The site considered here combines strand and helix surfaces, with nonpolar side chains lying among charged ones and backbone polar groups, so a binder must fit a chemically mixed surface while compensating for the water it displaces. The target is a protein from the Terrabacteria group annotated as "DNA polymerase, beta domain protein region", possibly represented by a single domain, and the binder is a nanobody of 118 residues.

Target sequence: MIEELLVEARQQLLDSELERILPLLEEEYAADAVYLFGSAATGDVHQWSDLDLVIIKETDQRFLDRIKDVIELVQPQVGMDIIVYTPQEFGRLSEERPFVREEILAKSKVLCAK

Starting nanobody: EVQLVESGGGLVQPGGSLRLSCTASGMSSHFKSLGWYRQAPGNQRELAATIHVAGVTTYADSVKGRFTISRDKNTVYLQMNSLKPEDTAVYYCHLIESRYPYPDEHYWGQGTQVTVSS

Structure prediction before any mutation:
Amino acid sequence: MIEELLVEARQQLLDSELERILPLLEEEYAADAVYLFGSAATGDVHQWSDLDLVIIKETDQRFLDRIKDVIELVQPQVGMDIIVYTPQEFGRLSEERPFVREEILAKSKVLCAK
Amino acid sequence: EVQLVESGGGLVQPGGSLRLSCTASGMSSHFKSLGWYRQAPGNQRELAATIHVAGVTTYADSVKGRFTISRDKNTVYLQMNSLKPEDTAVYYCHLIESRYPYPDEHYWGQGTQVTVSS
């Protein structure tokens, strides 16, 4: 009963945060795609659940600099794990890493894609 | 509304080739995967091949190395080489759309018959 209310409140907070940041990622960052994975994507939200994002962006930036740019742009208001891959990197990792195939490709929600 | 139209099925001898195509009209920017399932008489519908919006392909073990899936925008193709009698089935185009926060939506074509017989 009380836990259900906390989960509903967390869900609303996560939904509001996604609604806020998605235009920034699409329009300002110009992401090629944004995938949501983890508990928010599967609907297994708990009162402490975070947003797990994979962003696809053609870029020459170093891996950590991409993440810093996204964080500065969106100014997260909830816990947020951000990974940014180029299309080529994501394709390769999808072939090499079961986590990418099983948790990201299979279970993700596609928030946007070009 | 989403509509999936398959073509390319037919009758072919063992060792032959066919190319299936499927056009997904009305597909949204939330498309997640396009692919092909197949169903032989008396069997459950099973995966043959899929291609994810990110470009990653997945194949059933039984077709790996013989089938190749590809996509050009809203059209998906299945090149089927070295066909065997056990490949005989109705092949269904399958689309998954994934729109947060809703459950995934699944769309199916009407199916196209592939028959491999001497």

All structures and outcomes below are computed predictions, and no affinity has been measured. Numbering is sequential along each chain and follows no antibody scheme. Each variant carries one binder mutation and is compared with the running best, initially the starting nanobody.

D104S shortens a CDR3 aspartate that forms a salt bridge with target K109. Checked in silico, it looks like a downgrade and is not kept. The variant cannot be placed reliably on the target. Loss of the charge pair is a plausible cause, although there are no new contacts to support that reading.

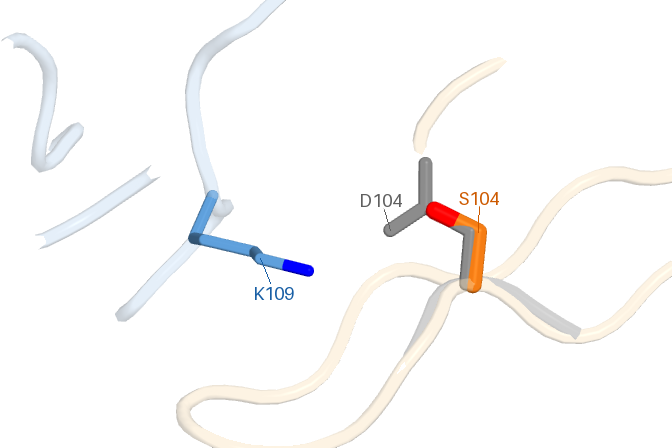
D104S beside target K109, with the old side chain in gray, the new one in orange and the target in blue. Throughout, dashed lines are the polar contacts of just the one model drawn; the text goes by what most predictions agree on, which may be fewer bonds.

H30N replaces a CDR1 histidine that only grazes target V110 and L111. Where this mutation is made, predicted affinity climbs sharply, and the variant becomes the running best. N30 hydrogen bonds to the backbone of both residues and rests against V110, while binder V53 shifts from target Y35 to V110. The compact amide probably matches the backbone of this strand better than the imidazole ring does.

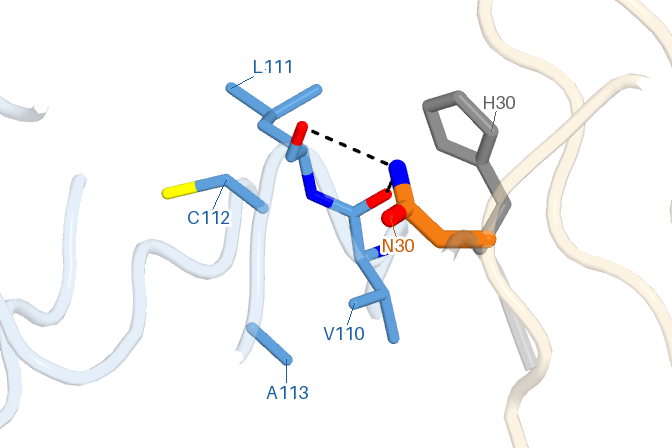
H30N with target V110, L111, C112 and A113.

H52N changes a CDR2 histidine that lies against target Y35 and L105. When it is introduced into the running best, predicted binding is weakened, so H52 stays. N52 hydrogen bonds to target Y35 but gives up the ring's packing, and binder V56 moves from target S94 and L105 to F90 and G91. The new bond apparently does not repay the lost cover of this largely nonpolar patch.

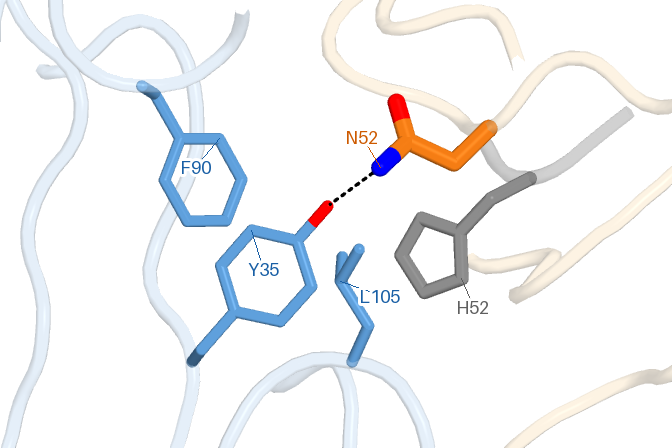
H52N with target Y35, F90 and L105.

Y100Q replaces a CDR3 tyrosine that hydrogen bonds to target Q11 and D15 and nestles among D15, L18, L36, K109 and L111. This mutation within the binding region is predicted to disfavor binding strongly and is discarded. No dependable binding geometry emerges. Glutamine can form hydrogen bonds, but it presumably cannot fill a leucine-lined site as an aromatic ring does.

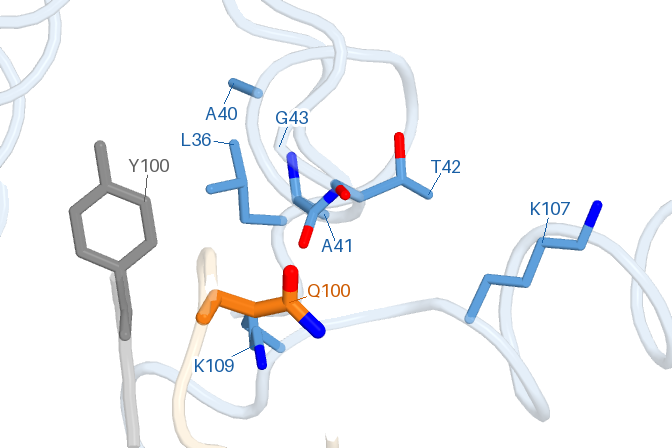
Y100Q laid onto the earlier design's pose, with target residues including L36, A40, K107 and K109.

Y100K puts a flexible, positively charged side chain in place of the same tyrosine, which spans the target's leucines and its polar Q11 and D15. Placed in the running best, it shifts computed binding very unfavorably, and Y100 is retained. The model again settles on no reliable complex. Lysine could in principle pair with target D15, but both substitutions suggest that the site prefers a broad ring with a polar tip.

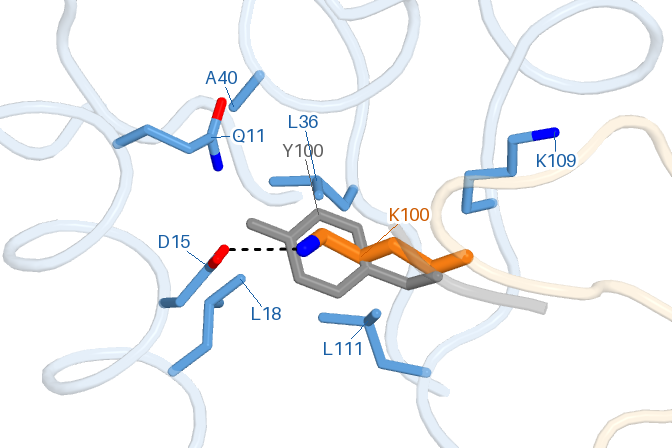
Y100K with target residues including Q11, D15, L18, L36 and L111.

S98Y enlarges a CDR3 serine that sits against target V110 and hydrogen bonds to its backbone. Following this mutation, the modelled complex shows greatly impaired binding, and the variant is dropped. Its position on the target is uncertain. A serine this close to the strand probably leaves no room for a ring, and the tyrosine hydroxyl would lie too far out to make the same bond.

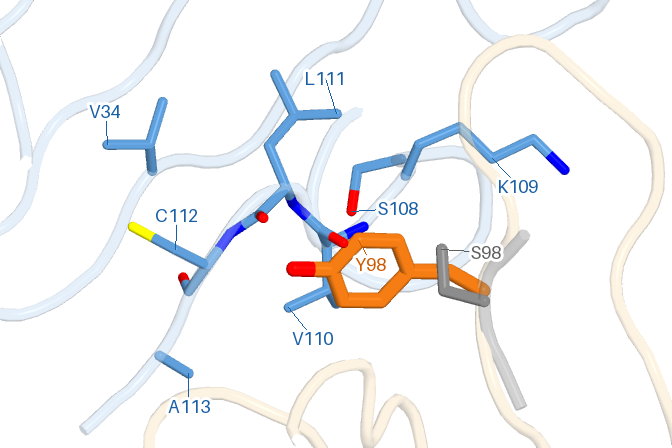
S98Y laid onto the earlier design's pose, with target V34 and S108 through A113.

N30R exchanges the asparagine bonded to the backbone of target V110 and L111 for a long cationic residue. Evaluated in silico, it looks like a wash, so N30 remains. R30 merely brushes target L22, V110 and L111, but binder S29 gains a backbone-to-backbone hydrogen bond with target A113, and binder V53 returns to target Y35. These adjustments may offset the lost bonds, which suggests that the asparagine's contacts are not the only way to improve on histidine here.

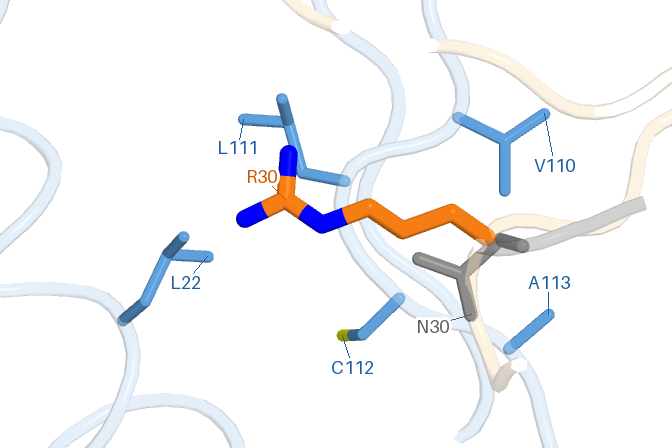
N30R with target L22 and V110 through A113.

P103Y replaces a CDR3 proline in marginal contact with target K109. Where it is made, predicted affinity slips, and the proline is kept. Y103 is equally peripheral, while binder S98 loses its hydrogen bond and packing with target V110. The proline may therefore act indirectly, by holding the loop in a shape that presents S98 to the strand.

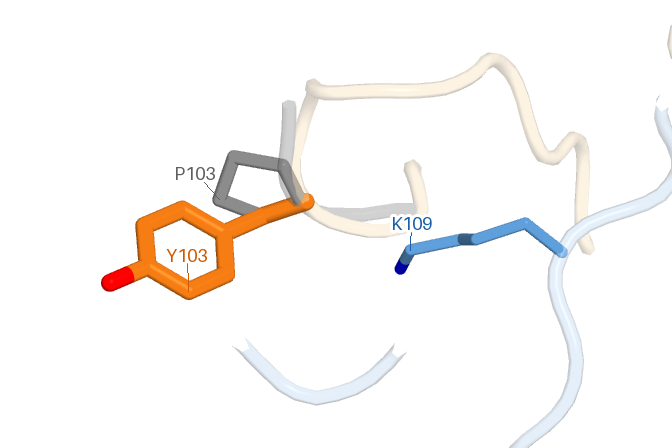
P103Y beside target K109.

V53P places a cyclic residue in CDR2, where the valine touches target V110. When it is introduced, modelled binding is improved, and it joins H30N in the running best. P53 contacts target Y35, V110 and A113 together. Binder S29 gains a backbone hydrogen bond with target A113, and binder F31 and K32 settle against target A113 and A106, respectively, although binder A54 and V56 lose some packing. The compact, rigid ring probably fits this nonpolar spot and helps bring CDR1 against the end of the strand.

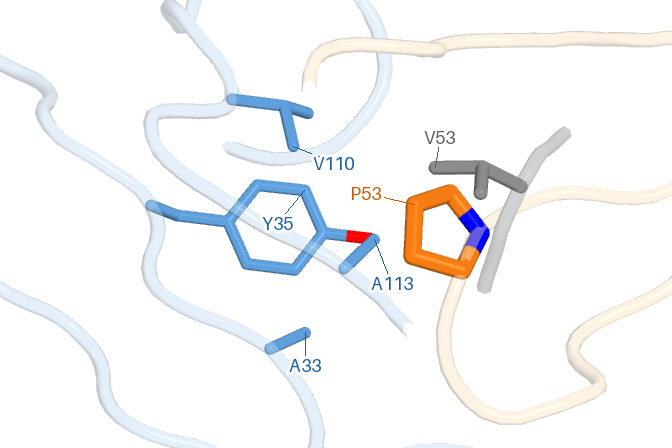
V53P with target A33, Y35, V110 and A113.

S29G removes the side chain of the CDR1 serine whose backbone now bonds to that of target A113. This change within the binding region is predicted to favor binding and is carried forward. G29 makes no persistent target contact, but binder N30 recovers contacts that had lapsed, packing against target V110 and bonding to the backbone of V110 and L111. Binder S98, Y102 and D104 lose their contacts with target K109, including the salt bridge. Glycine's wider range of backbone angles may let the loop seat N30 well enough to outweigh these losses.

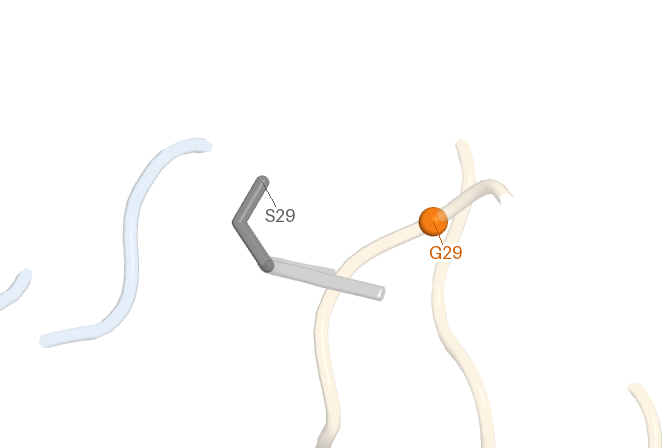
S29G, with the old binder laid onto the new pose and no target residue close enough to be drawn.

V56L lengthens a CDR2 valine that rests on target F90 and G91. Placed in the running best, it leaves predicted binding about where it was and is not adopted. L56 keeps those contacts and also reaches target S94 and L105, while binder A54 gains contacts with target D32 and K114. The added contacts do not explain the neutral result, but the position appears to accept either aliphatic residue.

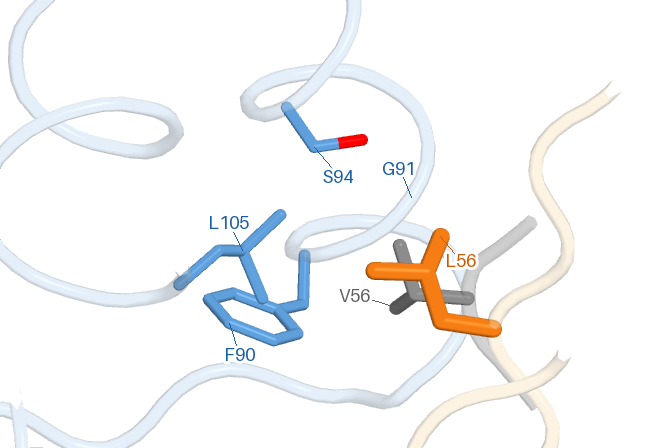
V56L with target F90, G91, S94 and L105.

A54Q extends a CDR2 alanine that touches target I56. Following this mutation, the computed complex shows much poorer binding, so A54 stays. Q54 hydrogen bonds to the backbone of target D32 and lies against D32, A33 and I56, and binder Y102 and D104 regain their bonds to target K109. However, binder N30 loses its packing with target C112 and A113, and binder F31 also leaves A113. The longer side chain may tilt the nanobody away from the end of the strand.

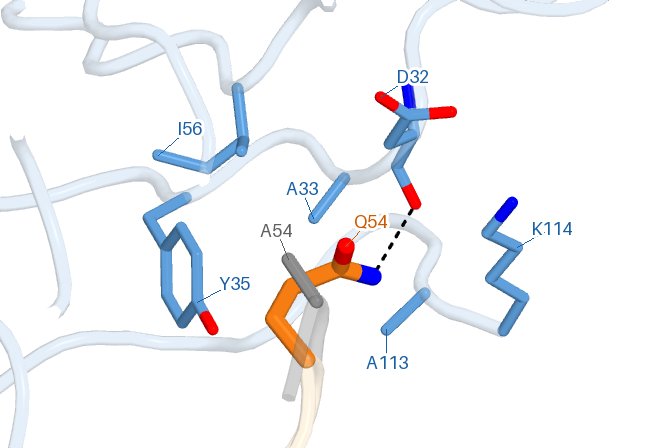
A54Q with target D32, A33, Y35, I56, A113 and K114.

P53N substitutes a polar amide for the proline lodged among target Y35, V110 and A113. Checked in silico, it looks like a major downgrade and is set aside. N53 hydrogen bonds to target Y35 without reproducing the proline's packing. Binder H52 and A54 gain contacts nearby, but binder N30 and F31 lose their packing at the end of the target strand. The nonpolar fit and backbone restraint of proline seem to matter more than the new bond.

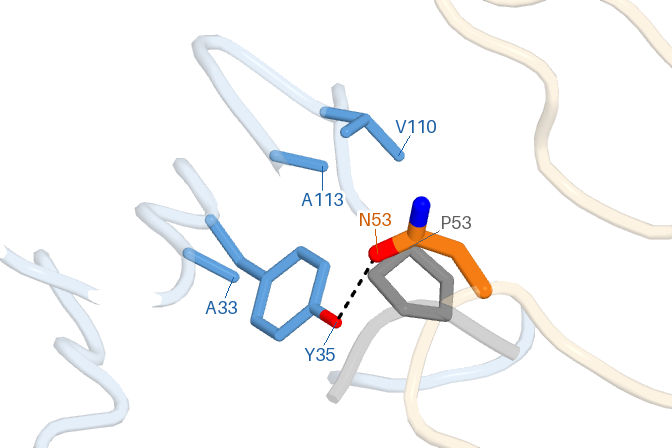
P53N with target A33, Y35, V110 and A113.

P53D puts a carboxylate in place of that same proline, again next to target Y35, V110 and A113. Where it is made, expected affinity falls steeply, and P53 is retained. D53 also bonds to target Y35, and the surrounding contacts change as they do with asparagine. Because the neutral and charged residues behave alike, the likely cause is the exchange of proline for a polar residue, more than the charge itself.

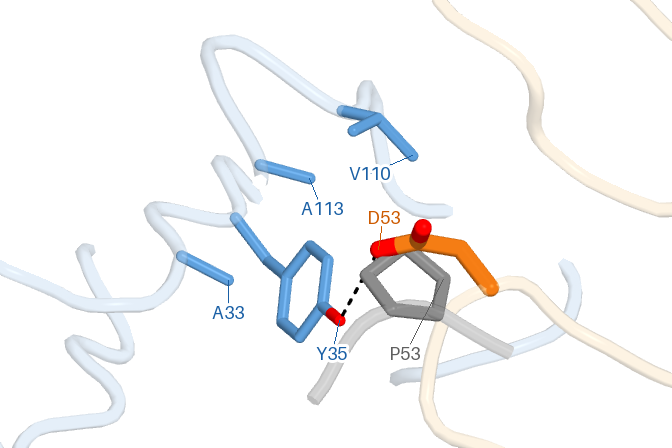
P53D with target A33, Y35, V110 and A113.

F31L replaces a CDR1 phenylalanine that leans on target A113. When it enters the running best, predicted binding is weakened, and the mutation is not kept. L31 only skims target V110 and A113, and binder N30 also loses its packing with A113. The larger, flat ring probably covers this small residue better and helps support the adjoining loop.

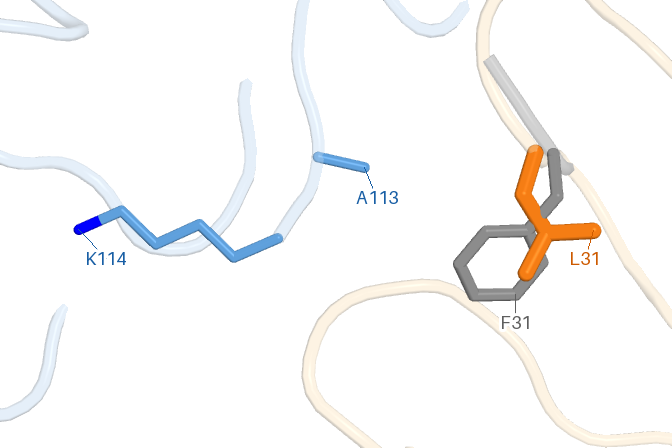
F31L with target A113 and K114.

S98K introduces a long, charged side chain at the CDR3 serine that touches target V110 and bonds to its backbone. Within the binding region, this mutation is computed to disfavor binding heavily, so S98 remains. No trustworthy arrangement of the complex is obtained. Together with S98Y, the result points to a tight space suited to a short hydrogen-bonding residue, and repulsion from target K109 may add to the cost of lysine.

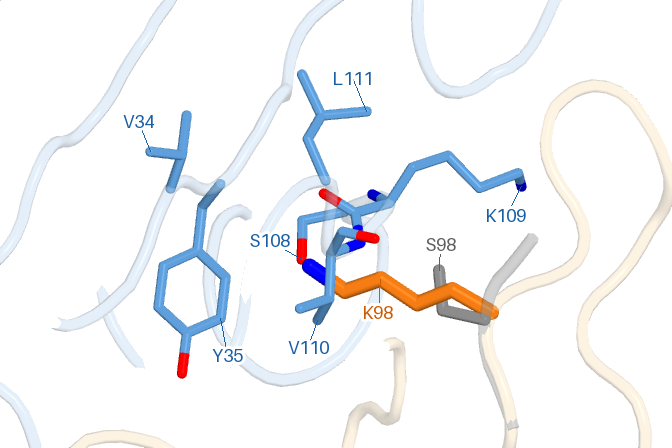
S98K laid onto the earlier design's pose, with target V34, Y35 and S108 through L111.

A54L adds nonpolar bulk to the CDR2 alanine that contacts target I56. Placed in the running best, it shifts modelled binding very unfavorably and is discarded. L54 lies against target A33, Y35 and I56. As with glutamine, the CDR3 bonds to target K109 return while CDR1 loses its packing with target C112 and A113. A shared pattern for a polar and a nonpolar replacement suggests that size is the limitation.

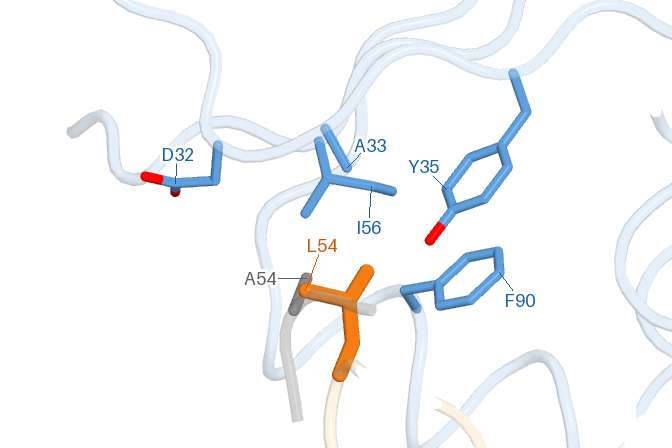
A54L with target D32, A33, Y35, I56 and F90.

The best design overall carries S29G, H30N and V53P. It is predicted to bind far better than the starting nanobody, and its interface is modelled with confidence.

Final nanobody: EVQLVESGGGLVQPGGSLRLSCTASGMSGNFKSLGWYRQAPGNQRELAATIHPAGVTTYADSVKGRFTISRDKNTVYLQMNSLKPEDTAVYYCHLIESRYPYPDEHYWGQGTQVTVSS

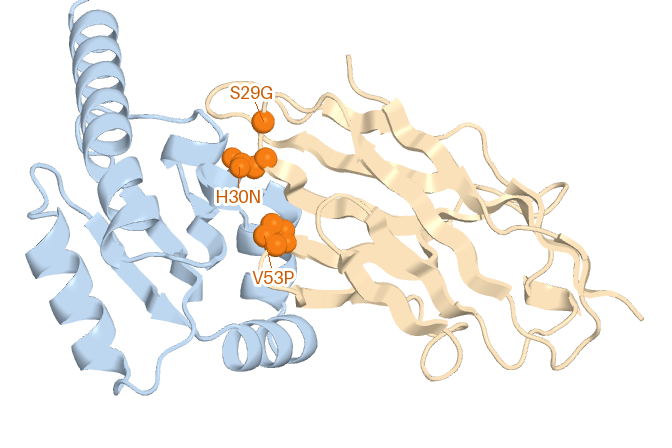
The whole final complex, with the target in pale blue, the binder in pale orange and the side chains that differ from the start as orange spheres.

The predictions favor a binder that follows the target's C-terminal segment and hydrogen bonds to its backbone. In the final model, binder N30 bonds to target V110 and L111, binder S98 to target V110, binder K32 to target A106 and S108, and the binder's framework residue R71 to target K114, although K32 and R71 are untested by mutation. Position 98 favors the small, polar serine. Position 30 favors asparagine over histidine, with arginine comparable in the background tested, and glycine at 29 and proline at 103 appear to help through loop shape.

Around these bonds, the predictions favor closely fitted rings: tyrosine at binder position 100 between the target's leucines and its Q11 and D15, proline at 53 among target Y35, V110 and A113, phenylalanine at 31 over target A113, and histidine at 52 against target L105. Binder position 54 is best kept as small as alanine, whereas 56 accepts valine or leucine. Aspartate at 104 is preferred to serine in the starting design, although the final model lacks its salt bridge. The changes to avoid are bulk at 54 or 98, polar residues at 53 and loss of the aromatic ring at 100. New contacts elsewhere do not rescue predicted binding in the variants where CDR1 loses its packing against target C112 and A113.